An isoleucine sits among lysines, an arginine and an aspartate on a β-sheet of archaeal translation initiation factor 5A, making a greasy spot on a charged surface. This surface is the target of a 65-residue helical minibinder.

Target sequence: MKEMAEVRELKENRYIIIDEEPCKILSIATSKPGKHGEAKARIDAVGIFDNQKRSVIYPVKHKVAIPIIEKKTAQVISVRGDKVQLMDMETYETFDMDIPEEFKGKIEEGKEIEYLQAMGKKKITRI

Starting binder: GGPVNIYKLAEKAIEEIKRRGGKKLSKEELKEIARRYFPEFDDEDDFEFAFEKFYELFVEEVLLQ

A model of the two together, with the target as the first chain:
């Protein structure tokens, strides 16, 4: 399940769900309230898995969902073209992933890598 | 429910510009178009924040296409 937090509790490099996608906050700035309005936060974020930019303006008391992020390790079983087969080091389950552009040509069979899992999606974060 | 992702609204405004062939619009004309798609902001700094995202898409999808 997800946790809820008020926008005023959020900080850069933390995570929120926007449009049902887990996102990393790139910047957050609050405005001071006027006599007729509630303070607002301007948030720039990027989807963890789709790398799409998102920007929202929320009242600081607005509640948002916080994704549960798991940081895990896996062993590289094989590399085939733009795909890699990994085995999770806790569960020993194997799965395939597309190799991110930044890591192409840098993934070696037999080595351990770090990956991130949230909301049923996985992403390689360190090799 | 909740507040809308500014990039989604900006994309709709960009689609109008592409349909009209408007590559030579002034920044002020672009702001007028954006205001038709954005919610009303009671703080002009909020509008400028949203407009920055719209202008980024205009450059990427209209000018650099």
């Amino acid at each position: 399940m997800k946790e809820m937090a008020e926008v005023r509790e959020l900080k850069e490099n933390r995570y929120i769900i926007i449009d049902e996608e887990p996102c990393k906050i790139l910047s957050i700035a609050t405005s001071k309230p006027g006599k007729h309005g509630e303070a607002k936060a301007r948030i720039d974020a990027v989807g963890i898995f789709d790398n799409q930019k998102r920007s929202v303006i929320y009242p600081v008391k607005h509640k948002v969902a916080i994704p549960i992020i798991e940081k895990k390790t896996a062993q590289v079983i094989s590399v085939r073209g733009d795909k890699v087969q990994l085995m999770d080091m806790e569960t020993y389950e194997t799965f395939d992933m597309d190799i991110p552009e930044e890591f192409k040509g840098k993934i070696e069979e037999g080595k351990e890598i770090e990956y991130l899992q949230a909301m049923g999606k996985k992403k390689i974060t360190r090799i | 429910g909740g507040p809308v992702n500014i990039y989604k609204l900006a994309e709709k405004a960009i689609e109008e510009i592409k349909r009209r062939g408007g590559k030579k619009l002034s920044k002020e004309e672009l702001k007028e178009i954006a205001r038709r798609y954005f919610p009303e902001f009671d703080d002009e700094d909020d509008f400028e924040f949203a407009f920055e995202k719209f202008y980024e898409l205009f450059v990427e999808e209209v000018l650099l296409q």

All structures and outcomes here come from computation, not experiment. Each trial edits the reference, meaning the best design so far, and is compared with it. Residues belong to the binder unless marked as the target's; both chains have a Lys53.

## Trial 1

Loop residue Asp43 forms a salt bridge with target Arg42, and Phe49 in helix 3 covers target Arg42, Asp44, Ser55 and Ile57. If I change Asp43 to Glu and Phe49 to Asp, does predicted binding go down?

Result: Yes, it drops sharply, and no reliable complex emerges. Replacing a ring with a carboxylate beside target Ile57 and Asp44 is the likelier cause.

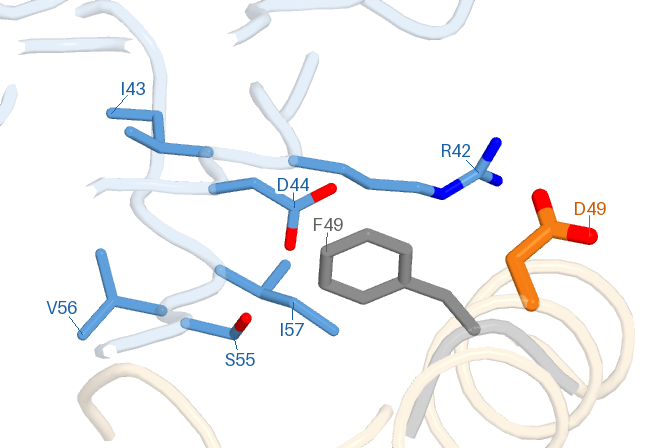
Phe49 to Asp on the reference pose (old side chain gray, new orange), with target Arg42, Asp44 and Ile57 in blue. Throughout, dashed lines are the polar contacts of just the one model drawn; the text goes by what most predictions agree on, which may be fewer bonds.

## Trial 2

Gly2 has no stable partner, while Tyr7 in helix 1 lies against target Lys53, Arg54 and Ser55. Does changing Gly2 to Asp and Tyr7 to Phe sacrifice predicted binding strength?

Result: Yes, strength is sacrificed in the model. Phe7 keeps the packing and Asp2 grazes target Ile57, but Asn5 leaves target Arg54 and Ser55 for Asp19. This loop rearrangement may be the cost.

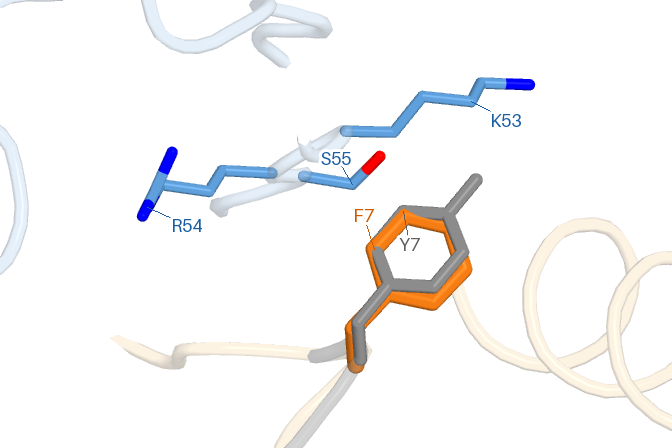
Tyr7 to Phe beside target Lys53, Arg54 and Ser55.

## Trial 3

Asp46 pairs with target Lys40 and Arg42 and, like Phe49 one turn along, touches target Ile57. What is the likely effect of Asp46 to Leu with Phe49 to Asn?

Result: Likely a large loss in binding. The binder cannot be placed reliably, perhaps because charge pairing and aromatic packing vanish together.

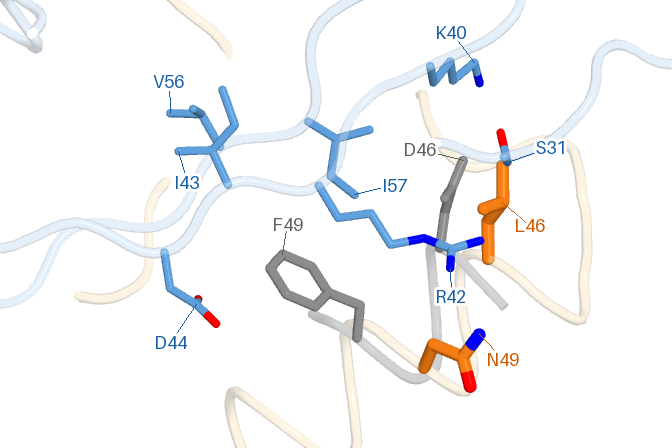
Asp46 to Leu and Phe49 to Asn on the reference pose, near target Lys40, Arg42 and Ile57.

## Trial 4

Pro3 rests on target Tyr58 and His62. Lys53, in helix 3, pairs with target Asp44 and touches target Ser55. Is Pro3 to Met with Lys53 to Trp likely to gain or lose affinity?

Result: Likely to lose much of its affinity, with no dependable docking. A bulky, neutral indole cannot replace the salt bridge, which may explain the loss.

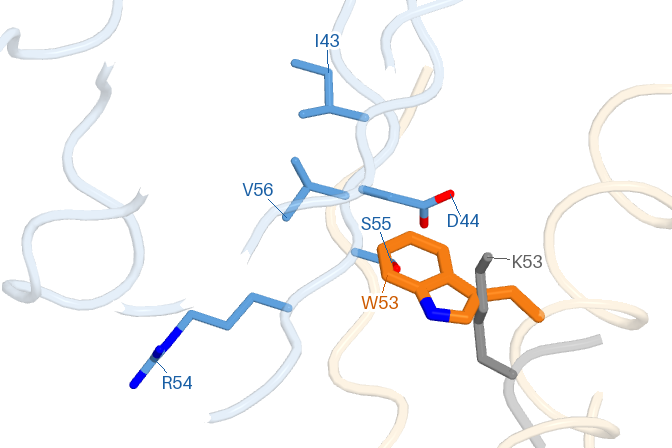
Lys53 to Trp on the reference pose, near target Asp44 and Ser55.

## Trial 5

Asn5 touches target Arg54 and hydrogen-bonds to the target's Ser55 backbone; Gly2 and Leu64 lack lasting contacts. Rate Gly2 to Asn, Asn5 to Asp and Leu64 to Glu: helps, hurts, or neutral?

Result: Hurts predicted binding badly, leaving the placement uncertain. Target Asp19 may repel the new Asp5, though that edit is not tested alone.

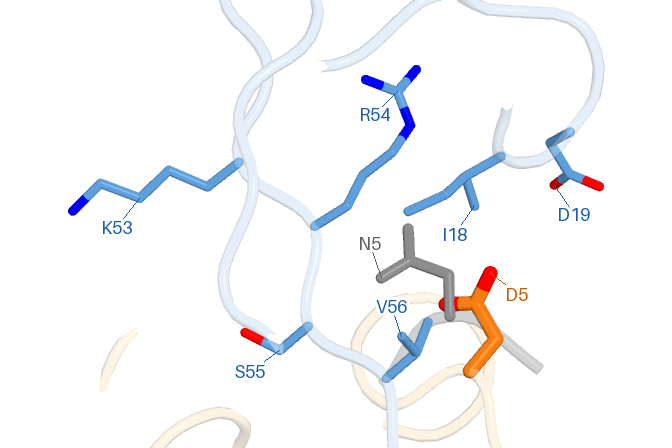
Asn5 to Asp near target Asp19, Arg54 and Ser55.

## Trial 6

Lys27 in helix 2 has no regular target partner, whereas Lys53 pairs with target Asp44. If I change Lys27 to Glu and Lys53 to Trp, does predicted binding go down?

Result: Yes, it drops steeply, without a convincing complex. Trp53 is shared with trial 4, which strengthens the suspicion against it.

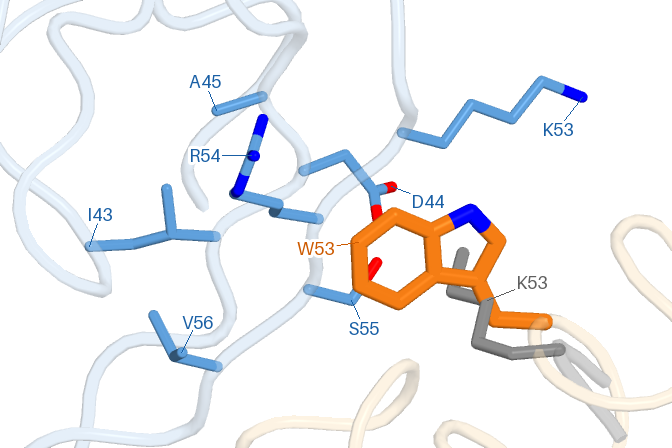
Lys53 to Trp on the reference pose, beside target Asp44, Arg54 and Ser55.

## Trial 7

Tyr7 lies along target Lys53 through Ser55, and Lys8 pairs with target Asp19. Does changing Tyr7 to Glu and Lys8 to Glu sacrifice predicted strength?

Result: Yes, modelled binding weakens. Glu7 hydrogen-bonds to the target's Ser55 backbone, but Glu8 puts negative charge beside target Asp19, probably turning attraction into repulsion. Asp42 also loses target Lys40.

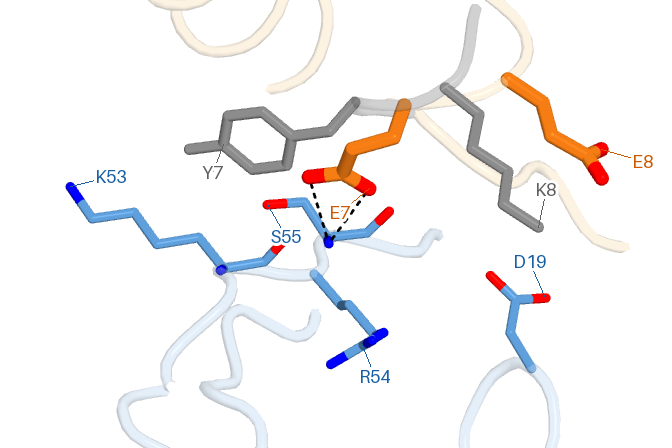
Tyr7 to Glu and Lys8 to Glu near target Asp19, Arg54 and Ser55.

## Trial 8

Pro3 sits against target Tyr58 and His62, while Phe58 and Glu61 in helix 3 make no sustained contact. What is the likely effect of Pro3 to Met, Phe58 to Tyr and Glu61 to Lys?

Result: Likely a gain in binding, and all three edits enter the reference. Only Met3 engages the target, at Ile57 and Tyr58. Its flexible, nonpolar chain plausibly suits them, though the other edits may contribute.

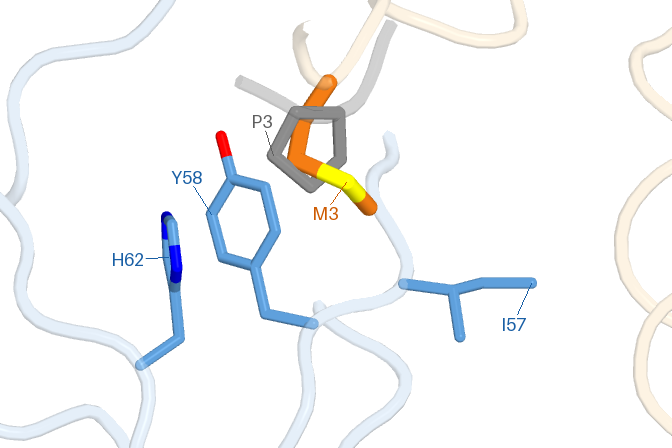
Pro3 to Met beside target Ile57, Tyr58 and His62.

## Trial 9

Asn5 and Tyr7 both meet target Arg54 and Ser55, and Tyr7 also reaches target Lys53. Is Asn5 to Ser with Tyr7 to Glu likely to gain or lose affinity?

Result: Likely to gain affinity, and both edits are kept. Ser5 hydrogen-bonds to target Asp19, and Glu7 to target Ser55. Met3 adds packing with target Ile18 and Val56 and a backbone bond to target Asp19. These gains apparently outweigh salt bridges lost by Lys8, Asp43 and Glu56.

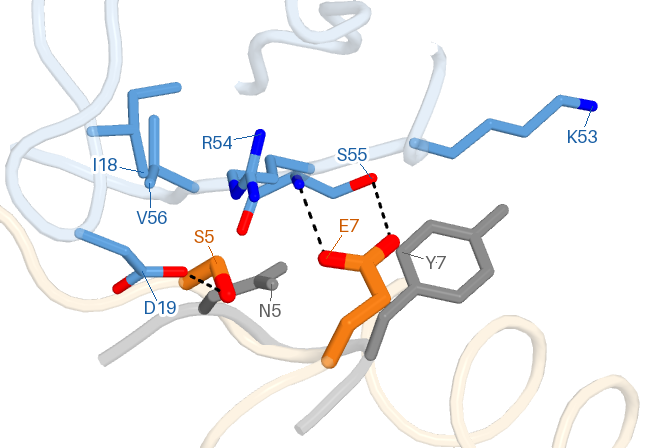
Asn5 to Ser and Tyr7 to Glu near target Asp19, Arg54 and Ser55.

## Trial 10

Met3 now nestles among target Ile18, Val56, Tyr58 and Val64. Val4 makes a backbone hydrogen bond to target Tyr58, and Lys53 pairs with target Asp44. Rate Met3 to His, Val4 to Lys and Lys53 to Tyr: helps, hurts, or neutral?

Result: Hurts predicted binding greatly. His3 keeps target Val56 and Tyr58 but loses the other nonpolar partners, Lys4 makes only glancing contact, and Tyr53 disengages. Reduced packing and the missing salt bridge may both matter.

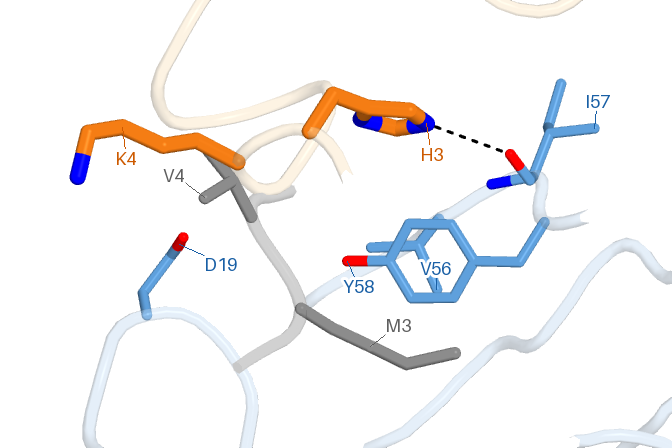
Met3 to His and Val4 to Lys, with the old binder overlaid on the new pose, near target Asp19, Val56 and Tyr58.

## Trial 11

Gly2 brushes target Glu20 and Tyr58, while Glu7 lies along target Lys53 and Arg54 and bonds to target Ser55. If I change Gly2 to Asn and Glu7 to Tyr, does predicted binding go down?

Result: No, it is predicted to go up, and this becomes the reference. Asn2 hydrogen-bonds to target His62. Tyr7 keeps the packing without glutamate's hydrogen bonds, Ser5 picks up the target's Ser55 backbone, and Met3 shifts toward target Ile57. Either edit could supply the gain.

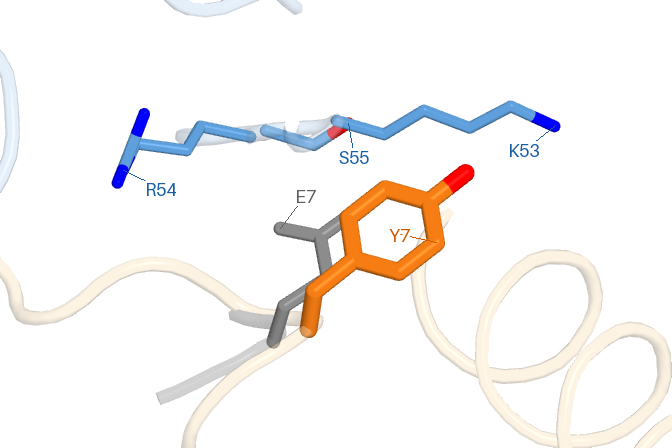
Glu7 to Tyr beside target Lys53, Arg54 and Ser55.

## Trial 12

Asn2 bonds to target His62, and Met3 spans target Val56, Ile57 and Tyr58. Does changing Asn2 to Phe and Met3 to Ile sacrifice predicted strength?

Result: Yes, much of the modelled strength goes. Phe2 moves to target Lys40, Ile3 settles on target Tyr58 and His62, and Ser5 loses contacts with target Asp19, Arg54 and Ser55. Side-chain shape and hydrogen bonding seem to matter here beyond simple greasiness.

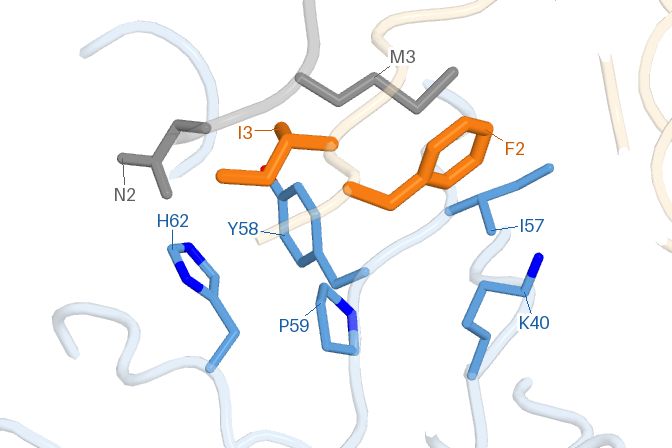
Asn2 to Phe and Met3 to Ile, with the old binder overlaid on the new pose, near target Lys40, Tyr58 and His62.

## Trial 13

Gly1 skims target Tyr58 and His62, the latter being Asn2's partner. What is the likely effect of Gly1 to Ser with Asn2 to Gly?

Result: Likely a loss in binding. Ser1 finds no partner, the bond to target His62 disappears, and Met3 slides back toward target Ile18. This suggests that the Asn2 amide helps position the loop.

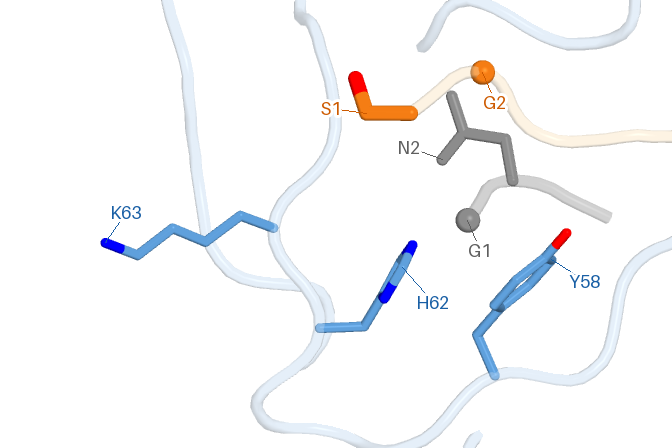
Gly1 to Ser and Asn2 to Gly near target Tyr58, His62 and Lys63.

## Trial 14

Arg20 in helix 1 has no persistent target contact, and loop residue Phe41 leans on target Ile57. Is Arg20 to Lys with Phe41 to Tyr likely to gain or lose affinity?

Result: Likely to lose affinity. Tyr41 still meets target Ile57, but Met3 loses target Val56 and Ile57, and Asp42 loses target Lys40. The added hydroxyl may unsettle this nonpolar cluster.

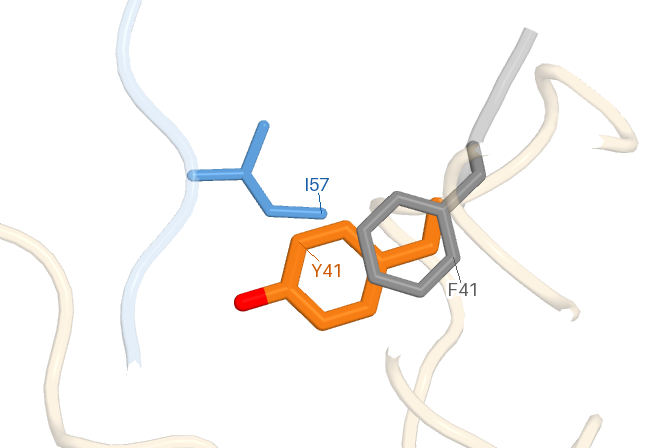
Phe41 to Tyr beside target Ile57.

## Trial 15

Along helix 3, Asp46 pairs with target Lys40 and Arg42, Phe49 covers the patch around target Ile57, and Glu56 pairs with target Lys53. Rate Asp46 to Arg, Phe49 to Tyr and Glu56 to Tyr: helps, hurts, or neutral?

Result: Hurts computed binding severely, and no trustworthy arrangement appears. Arg46 would face positive charges, making repulsion a plausible contributor.

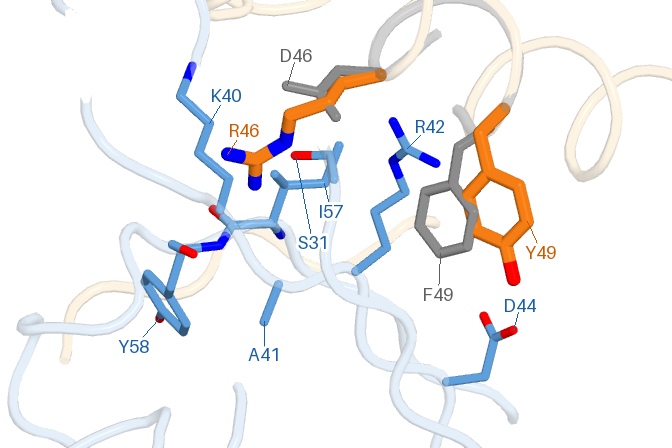
Asp46 to Arg and Phe49 to Tyr on the reference pose, near target Lys40, Arg42 and Ile57.

## Trial 16

Asp43 now only grazes target Ser31 and Arg42, while Glu56 pairs with target Lys53. If I change Asp43 to Asn and Glu56 to Met, does predicted binding go down?

Result: Yes, it drops a long way. Asn43 stays peripheral, Met56 disengages, and Asp46 loses target Lys40. Removing two acids may weaken attraction to this basic surface. The Glu56 bridge alone is a doubtful explanation, since trial 9 improves without it.

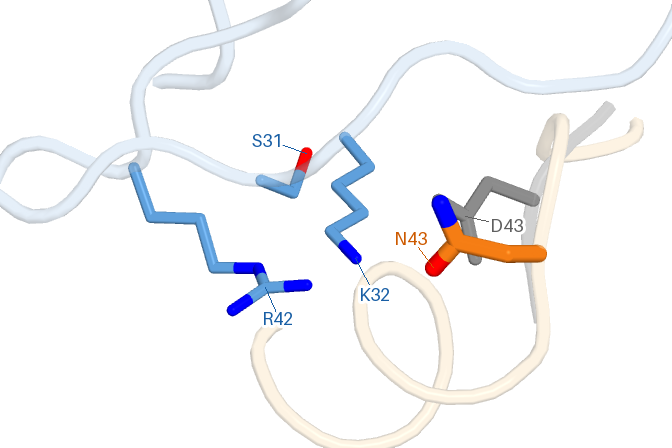
Asp43 to Asn near target Ser31, Lys32 and Arg42.

## Trial 17

Lys53 holds its salt bridge to target Asp44, and Lys61 has no settled partner. Does changing Lys53 to Trp and Lys61 to Glu sacrifice predicted strength?

Result: Yes, the predicted loss is large, with no well-defined complex. Losing the positive charge opposite target Asp44 is again a likely cause.

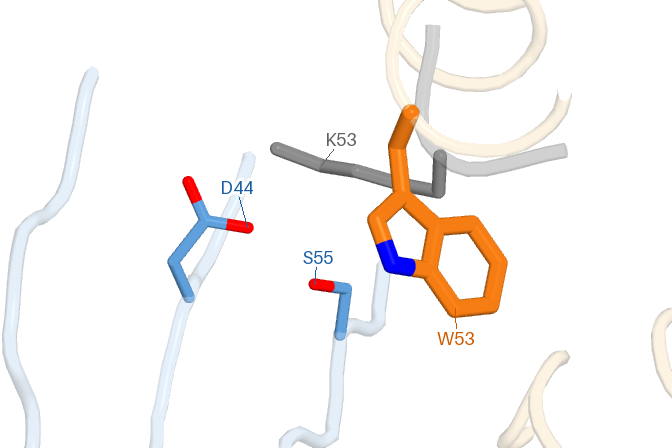
Lys53 to Trp on the reference pose, facing target Asp44 and Ser55.

## Trial 18

Ser5 sits between target Asp19, Arg54 and Ser55. Asp42 pairs with target Lys40, and Phe49 lies across the sheet by target Ile57. What is the likely effect of Ser5 to Trp, Asp42 to Gly and Phe49 to Trp?

Result: Likely a large loss in binding, with no credible placement. Either indole could crowd the interface, and glycine removes a salt bridge; these effects cannot be separated.

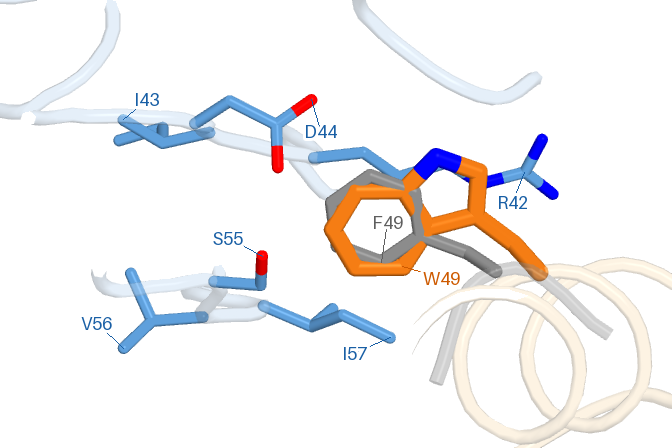
Phe49 to Trp near target Arg42, Asp44, Ser55 and Ile57.

## Trial 19

Val4 lightly contacts target Asp19 and Val56, while Lys53 pairs with target Asp44. Is Val4 to Thr with Lys53 to Trp likely to gain or lose affinity?

Result: Likely to lose a great deal, and the docking is unresolved. Trp53 fares poorly with every accompanying edit tried, which points to it more than to the similarly shaped threonine replacing valine.

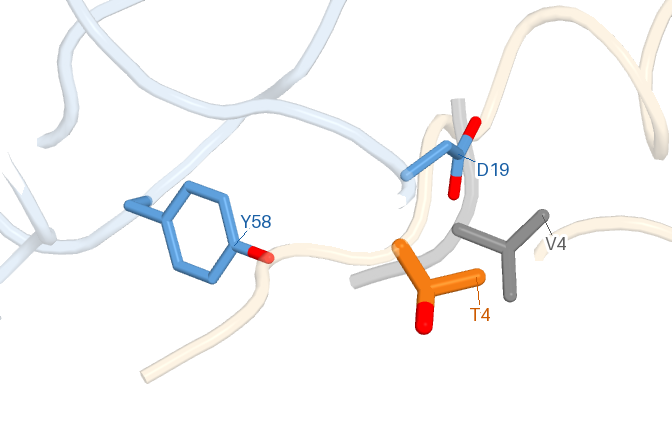
Val4 to Thr near target Asp19 and Tyr58.

## What this target wants

The best design comes from trial 11 and is predicted to bind far better than the start. It carries Gly2 to Asn, Pro3 to Met, Asn5 to Ser, Phe58 to Tyr and Glu61 to Lys.

Final binder: GNMVSIYKLAEKAIEEIKRRGGKKLSKEELKEIARRYFPEFDDEDDFEFAFEKFYELYVEKVLLQ

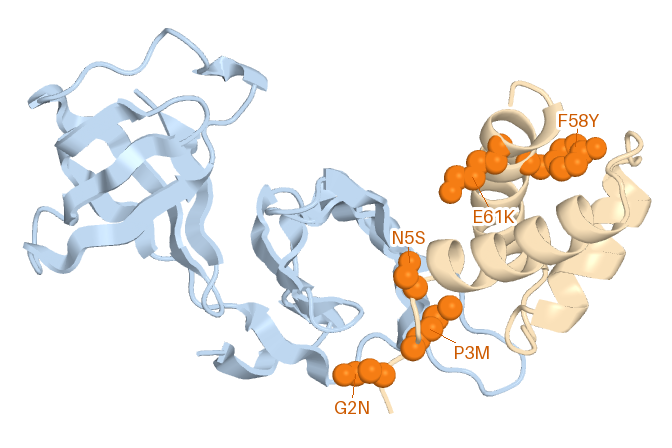
The final complex, with the target pale blue, the binder pale orange and side chains that differ from the start as orange spheres.

The predictions favor nonpolar cover for target Ile57, supplied by Met3, Ile6, Phe41 and Phe49, with Ile6 also pairing backbone to backbone with target Ser55. Near the N-terminus, they favor an amide at position 2 for target His62, flexible methionine at 3, small polar serine at 5 beside target Asp19, and tyrosine at 7, where glutamate also appears workable.

Around this core, they favor complementary charges: Asp42 and Asp46 facing target Lys40 and Arg42, Lys53 facing target Asp44, and Glu56 facing target Lys53. They disfavor aromatic residues at binder position 53, replacements for Phe49, acids at 5 or 8 near target Asp19, and removal of the interface's acids. Because every trial combines edits, each preference remains an inference, with lysine at 53 the best supported.